The target is an Hpt domain-containing protein from Comamonadaceae.

Target sequence: MSTPQEQFRQFLESQRADYRHALPARLQQLQALWTAIDAGAAAPPLGELERLAHTLAGTAGTFGLREVGQAARALEALLAQAGEGGGPLTPGQRAEISRAVAALQDSPRD

Starting minibinder: SEEKRRLYREFARYLSDPEIRRLAKKEFRAMKRFYDEVDDEEARRILGPLVEFMEGVVEEMEELEAQ

Backbone model:
Amino acid sequence: MSTPQEQFRQFLESQRADYRHALPARLQQLQALWTAIDAGAAAPPLGELERLAHTLAGTAGTFGLREVGQAARALEALLAQAGEGGGPLTPGQRAEISRAVAALQDSPRD
Amino acid sequence: SEEKRRLYREFARYLSDPEIRRLAKKEFRAMKRFYDEVDDEEARRILGPLVEFMEGVVEEMEELEAQ
Repeated sequence: MSTPQEQFRQFLESQRADYRHALPARLQQLQALWTAIDAGAAAPPLGELERLAHTLAGTAGTFGLREVGQAARALEALLAQAGEGGGPLTPGQRAEISRAVAALQDSPRD
Repeated sequence: SEEKRRLYREFARYLSDPEIRRLAKKEFRAMKRFYDEVDDEEARRILGPLVEFMEGVVEEMEELEAQ
């Protein structure tokens, strides 16, 4: 017989496992999007990358991935600042965003 | 479903401490606000089961408190 506390813990563990299982594909999607933007292709605007970062920042902590969430929030902030300019990304902005993407990709996932 | 409602009610009874209930409701409201705000189907898919669970538990808490 399991207690309600044990049932909630099992539910949360299941949700965390599903999130962790899906995370590599989401990070690959994020990397691919940044690579296209950085290459200067007619790729989706920075807003799409910002939206992905926003989602990770808003969900990762809930599922126990604090470092992923912090890295995503840092990336989101850089993208918001870059979007305010309205023009092409400067070399400095590209370097900052590239470092933030790399930091997110390297964040602990366990 | 009857099984889900029974689970929510059992968990609501487990969370009998008024301070814990207050914190649970506060956490639910914050999560619901993000869920309603986000314009991203994948984010909704990710959060949906937890939002549903917490909403069910909070509803049962409120029913128990109203007796």

Every structure and binding change here comes from computational prediction, and none has been measured.

Q: Is the candidate with D to E at position 39 and I to V at position 46 predicted to be the better binder?

A: No, predicted worse. The binder's loop residue D39 only grazes target R51, while I46, in its third helix, packs against target Y19 and F63. The mutant has no reliable pose. Shortening I46 may loosen its fit against those rings, but the mutations' effects cannot be separated.

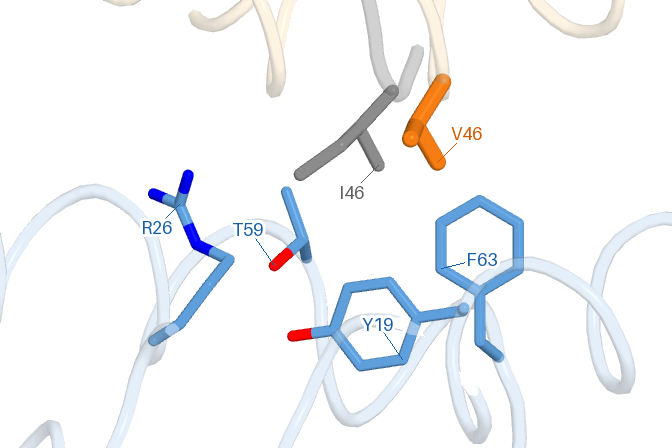
I to V at position 46 near target Y19, R26, T59 and F63, with the old side chain gray, the new one orange and target residues blue. These views use one predicted model apiece and draw its polar contacts as dashes; some don't hold up in repeat predictions, and the text doesn't count them.

Q: With L to Y at position 7 and E to I at position 42, would the modelled complex be more or less stable?

A: Less stable. L7, in the binder's first helix, rests against target Q7, and E42, in the third, against target R26. The candidate cannot be placed with confidence. Removing a negative charge beside arginine could be costly, though the bulkier tyrosine may also contribute.

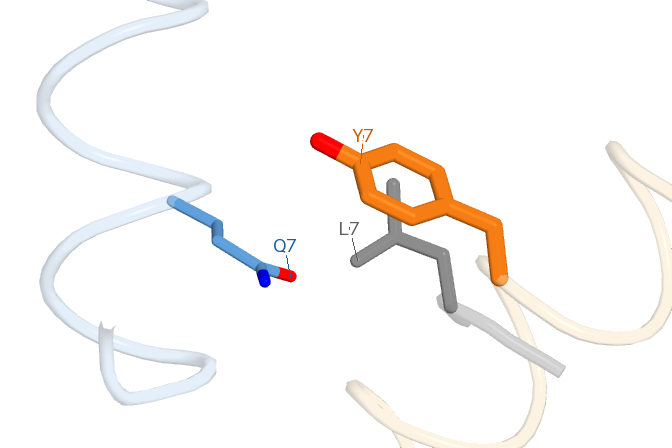
L to Y at position 7 beside target Q7.

Q: Is F to L at position 11 expected to make the binder stick better?

A: Yes, predicted binding improves. Leucine keeps the phenylalanine's contacts with target P4 and F8, while binder A43 loses touch with target T55. A smaller hydrophobic side chain may settle more comfortably here. This becomes the best design so far.

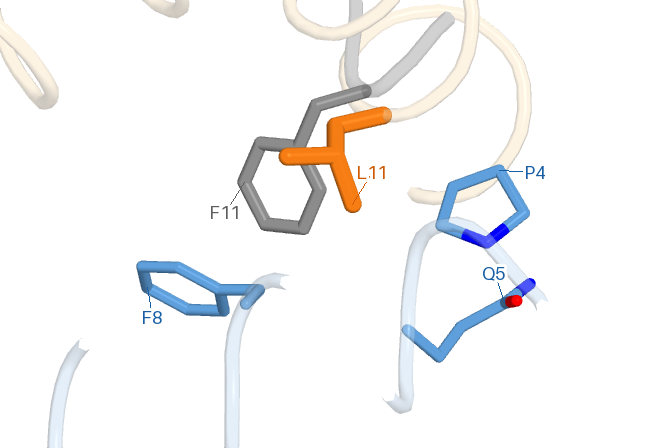
F to L at position 11 near target P4, Q5 and F8.

Q: Which way does F to N at position 53 shift predicted affinity?

A: Sharply downward. F53, in the binder's third helix, lies against target F8 and F11, and with asparagine no dependable pose emerges. A small polar amide is probably a poor substitute for a ring in this aromatic cluster.

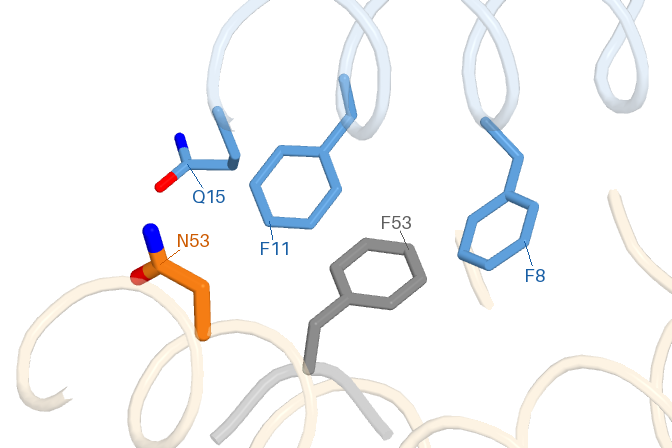
F to N at position 53 near target F8, F11 and Q15.

Q: Do Y to N at position 14 and F to Y at position 34 make a better or worse binder in the prediction?

A: A worse binder. Binder Y14 leans on target Q5, whereas asparagine only brushes P4 and Q5. In the second helix, Y34 keeps phenylalanine's contacts with target H54 and G58. Elsewhere, binder I46 gains packing, but binder E37 loses its hydrogen bond to target H54, binder D40 loses a salt bridge to target R26, and binder R45 comes near that like-charged arginine. Either mutation could be responsible.

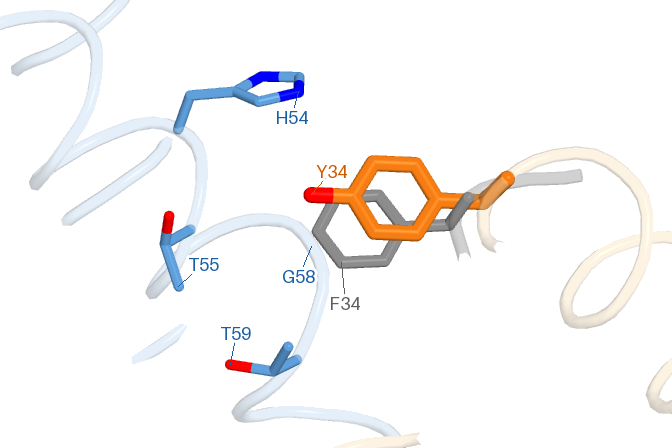
F to Y at position 34 near target H54, T55, G58 and T59.

Q: Up, down or flat: where does E to M at position 37 send computed binding?

A: Far down. E37, in the binder's loop, hydrogen-bonds to target H54. Methionine has a similar reach but cannot bond as a carboxylate does, and the pose becomes uncertain. This suggests the polar link is an important anchor.

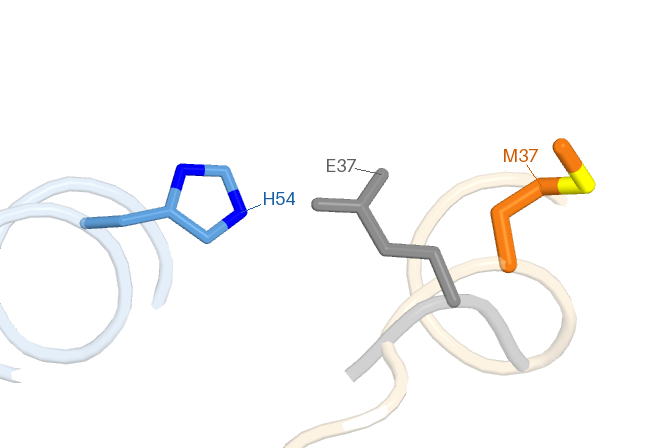
E to M at position 37 beside target H54.

Q: Is the candidate with F to E at position 53 predicted to bind better?

A: No, predicted far worse. Glutamate still touches target F11 but gives up target F8, and new contacts from binder A43 and L50 do not compensate. Together with the asparagine result, this suggests that the site needs hydrophobic bulk.

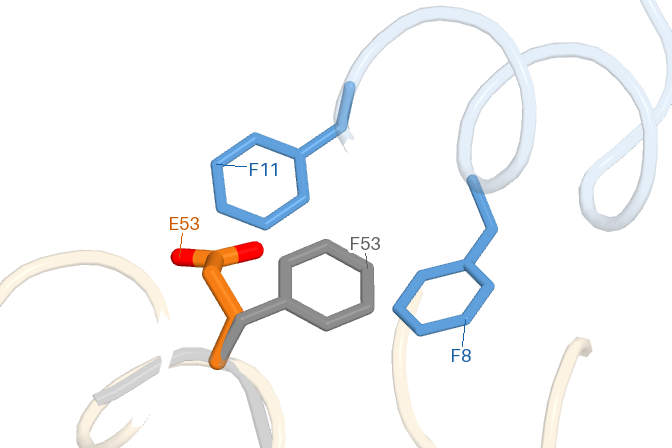
F to E at position 53 near target F8 and F11.

Q: If V to P at position 38 went into the binder, would the predicted complex be more or less stable?

A: More stable. The loop valine hardly reaches target T55, proline makes no lasting target contact, and binder D40 loses its salt bridge to target R26. The contacts do not explain the gain, though proline might stiffen the loop in a useful shape. The mutation is carried forward.

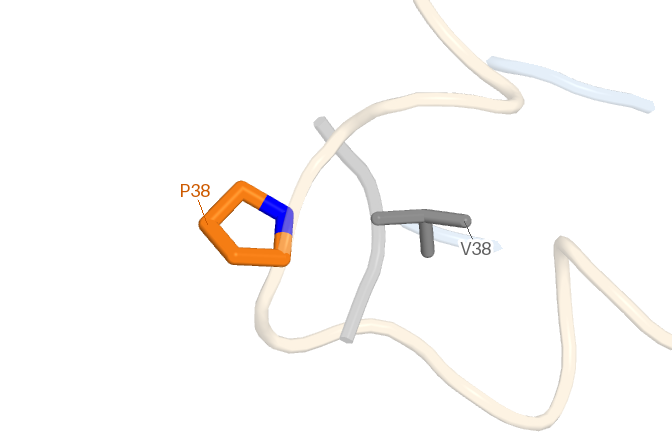
V to P at position 38, with the old binder overlaid on the new pose and no target residue close enough to draw.

Q: Does L to F at position 7 strengthen modelled binding?

A: No, it stays roughly where it was. Both side chains pack against target P4 and Q7, and binder F34 picks up a contact with target T55. There seems to be room for a ring but little reward, so L7 stays.

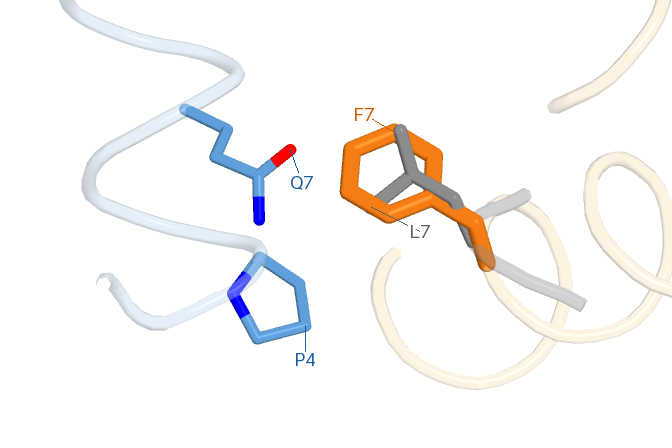
L to F at position 7 near target P4 and Q7.

Q: In which direction do E to G at position 10 and P to Q at position 49 move predicted affinity?

A: Steeply downward. Binder E10 touches target P4, and binder P49 sits against target F11. The mutant yields no trustworthy pose. Glycine removes a side chain and may weaken the first helix, while glutamine puts a polar group by an aromatic ring, so either could matter.

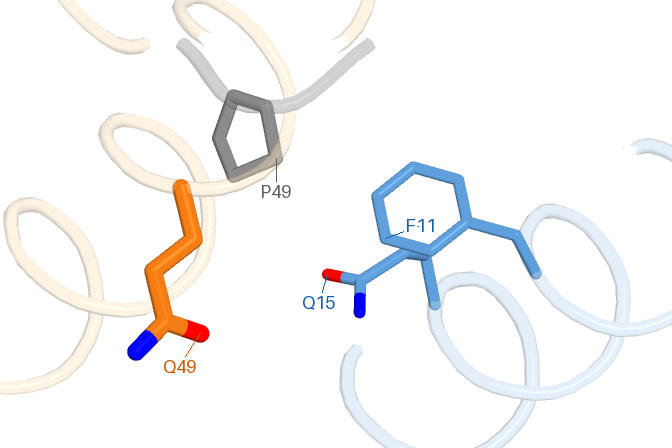
P to Q at position 49 near target F11 and Q15.

Q: Would Y to L at position 14 and E to N at position 19 give a better or worse predicted binder?

A: A better binder. Leucine preserves the tyrosine's packing against target Q5, and position 19, in the binder's second helix, has no regular target contact before or after. An aromatic ring seems unnecessary at 14, but neither mutation can claim the gain alone. Both join the best design so far.

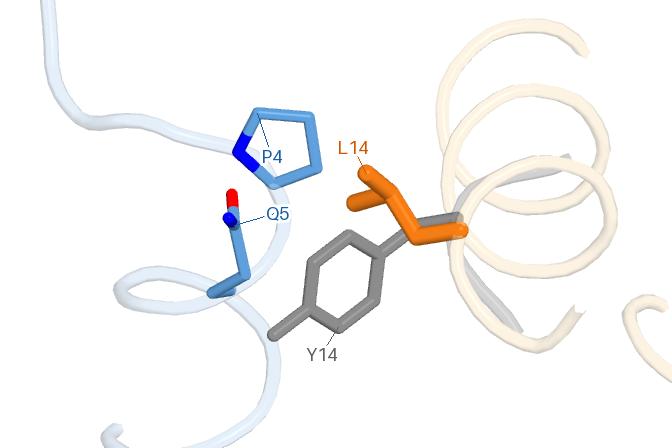
Y to L at position 14 near target P4 and Q5.

Q: Does L to F at position 50 take computed binding up, down or leave it flat?

A: Down, by a lot. L50, in the binder's third helix, packs against target F63. Phenylalanine meets target F11, L12 and T62 instead. The larger, stiffer side chain probably cannot fit where leucine does, and its new neighbours do not make up for that.

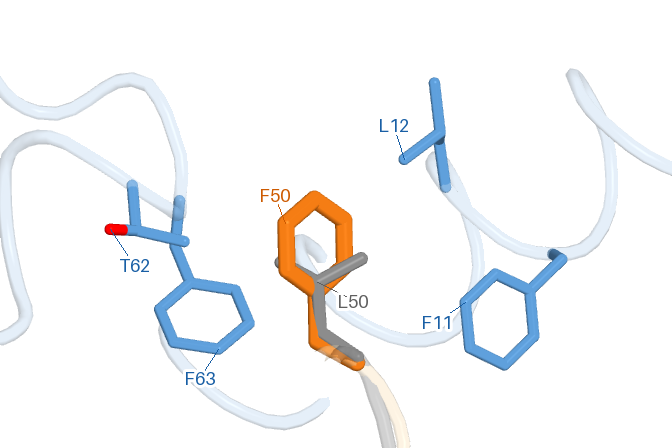
L to F at position 50 among target F11, L12, T62 and F63.

Q: Is the candidate with A to V at position 24 and D to N at position 40 predicted to be the better binder?

A: Yes, predicted better. Position 24, in the binder's second helix, stays clear of the target. In the loop, N40 keeps aspartate's hydrogen bond to target T55, so that bond does not appear to need a charge. These unchanged contacts leave the gain unexplained. Both mutations are kept.

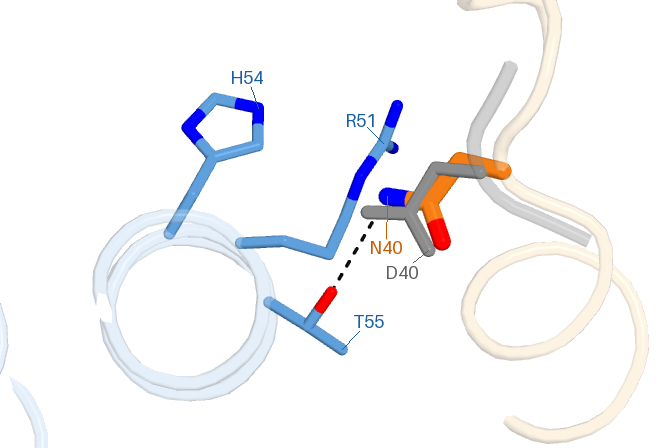
D to N at position 40 near target R51, H54 and T55.

Q: Would L to E at position 11 leave the modelled complex more or less stable?

A: Less stable. Glutamate holds on to target F8 but loses P4. Farther away, binder F34 parts from target T59, and binder N40 loses its bond to target T55. A charge likely suits this nonpolar patch less well than leucine or phenylalanine.

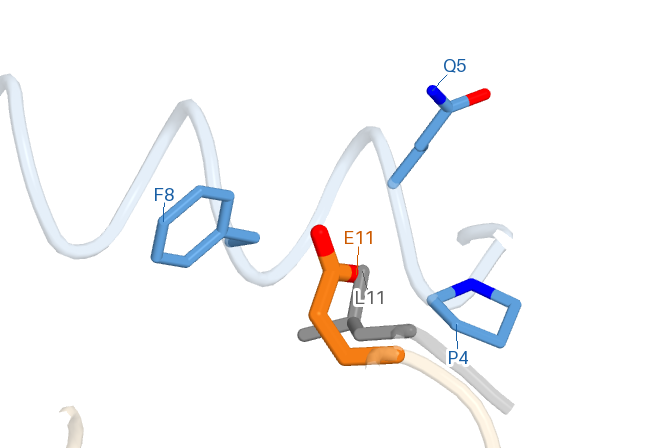
L to E at position 11 near target P4, Q5 and F8.

Q: Are E to Y at position 10 and P to K at position 49 expected to help the binder stick?

A: No, predicted binding worsens. Tyrosine keeps the contact with target P4 and adds packing and a hydrogen bond with target Q5. Lysine, like proline, touches target F11 and Q15, while binder L11 loses target P4. The added bond does not ensure a gain, perhaps because lysine brings a charge close to a ring, though neither mutation is tested alone.

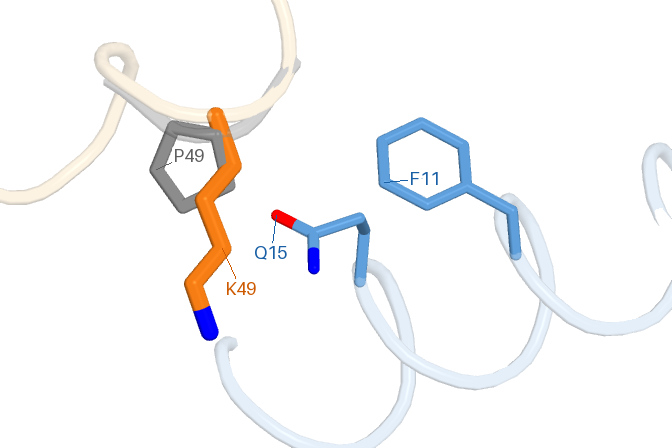
P to K at position 49 near target F11 and Q15.

Q: Which way does D to G at position 39 push predicted affinity?

A: Neither way; it is likely unchanged. The loop aspartate now has no consistent target contact, and glycine merely skims target R51. This side chain appears dispensable, which hints that position 46 drove the first candidate's decline. The best design so far keeps D39.

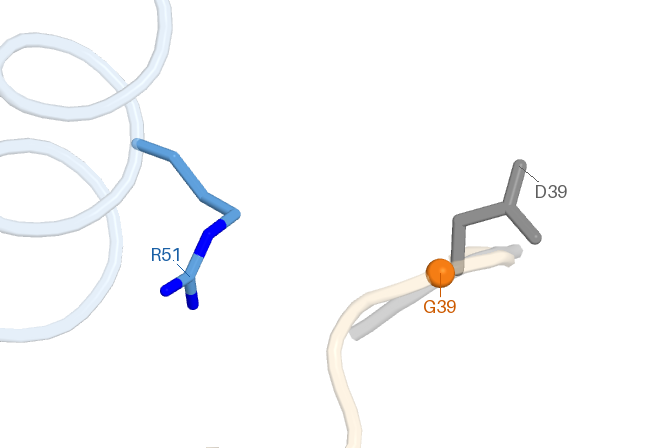
D to G at position 39 near target R51.

Q: Does I to K at position 46 make for a better or worse binder, as modelled?

A: A much worse binder. Binder I46 nestles among target Y19, R26, T59 and F63, and the lysine candidate finds no convincing pose. It would put a positive charge in a largely hydrophobic site beside an arginine, probably a double penalty.

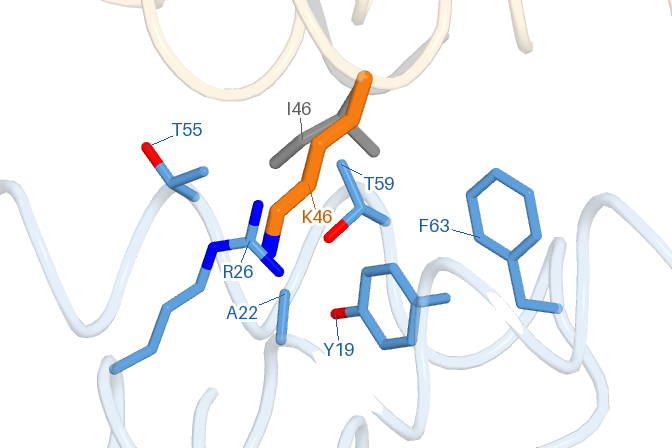
I to K at position 46, overlaid on the earlier design's pose, near target Y19, A22, R26, T55, T59 and F63.

Q: Up, down or flat: what does Y to F at position 8 do to predicted binding?

A: Flat. Neither side chain at this spot in the binder's first helix keeps in touch with the target, so losing the hydroxyl plausibly matters little. The mutation is not adopted.

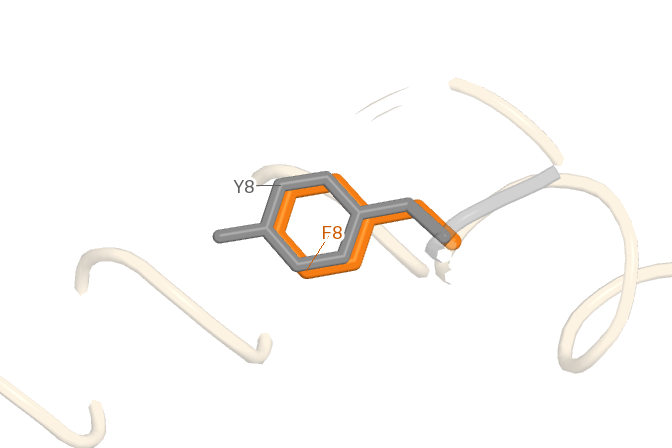
Y to F at position 8, with no target residue near enough to show.

The best design overall carries L11, L14, N19, V24, P38 and N40. It has a confident modelled interface and is predicted to bind far better than the starting design.

Final sequence: SEEKRRLYRELARLLSDPNIRRLVKKEFRAMKRFYDEPDNEEARRILGPLVEFMEGVVEEMEELEAQ

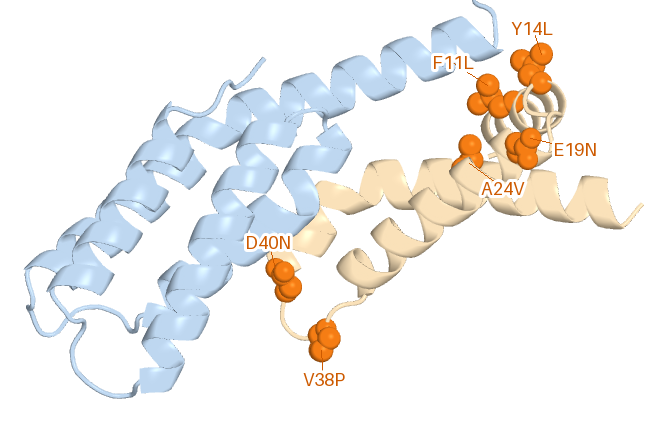
The whole final complex, with the target pale blue, the binder pale orange and side chains that differ from the start as orange spheres.

The predictions favor well-fitted hydrophobic side chains on the binder's third helix: phenylalanine at 53 against target F8 and F11, isoleucine at 46 against target Y19 and F63, and leucine at 50 against target F63. Binder L47, P49 and M54 extend this surface. On the first helix, leucine is preferred at 11 against target P4 and F8, with leucine or phenylalanine at 7 and leucine serving at 14.

Beside that surface, binder F34 covers target H54, T55, G58 and T59. The favored polar partners are glutamate at 37 for target H54, a hydrogen-bonding residue such as asparagine at 40 for target T55, and probably glutamate at 42 for target R26. Proline is favored at 38, even without a steady contact.

The predictions argue against charges at binder positions 11, 46 and 53, a small polar residue at 53, a bulky ring at 50, and losing the hydrogen bond at 37.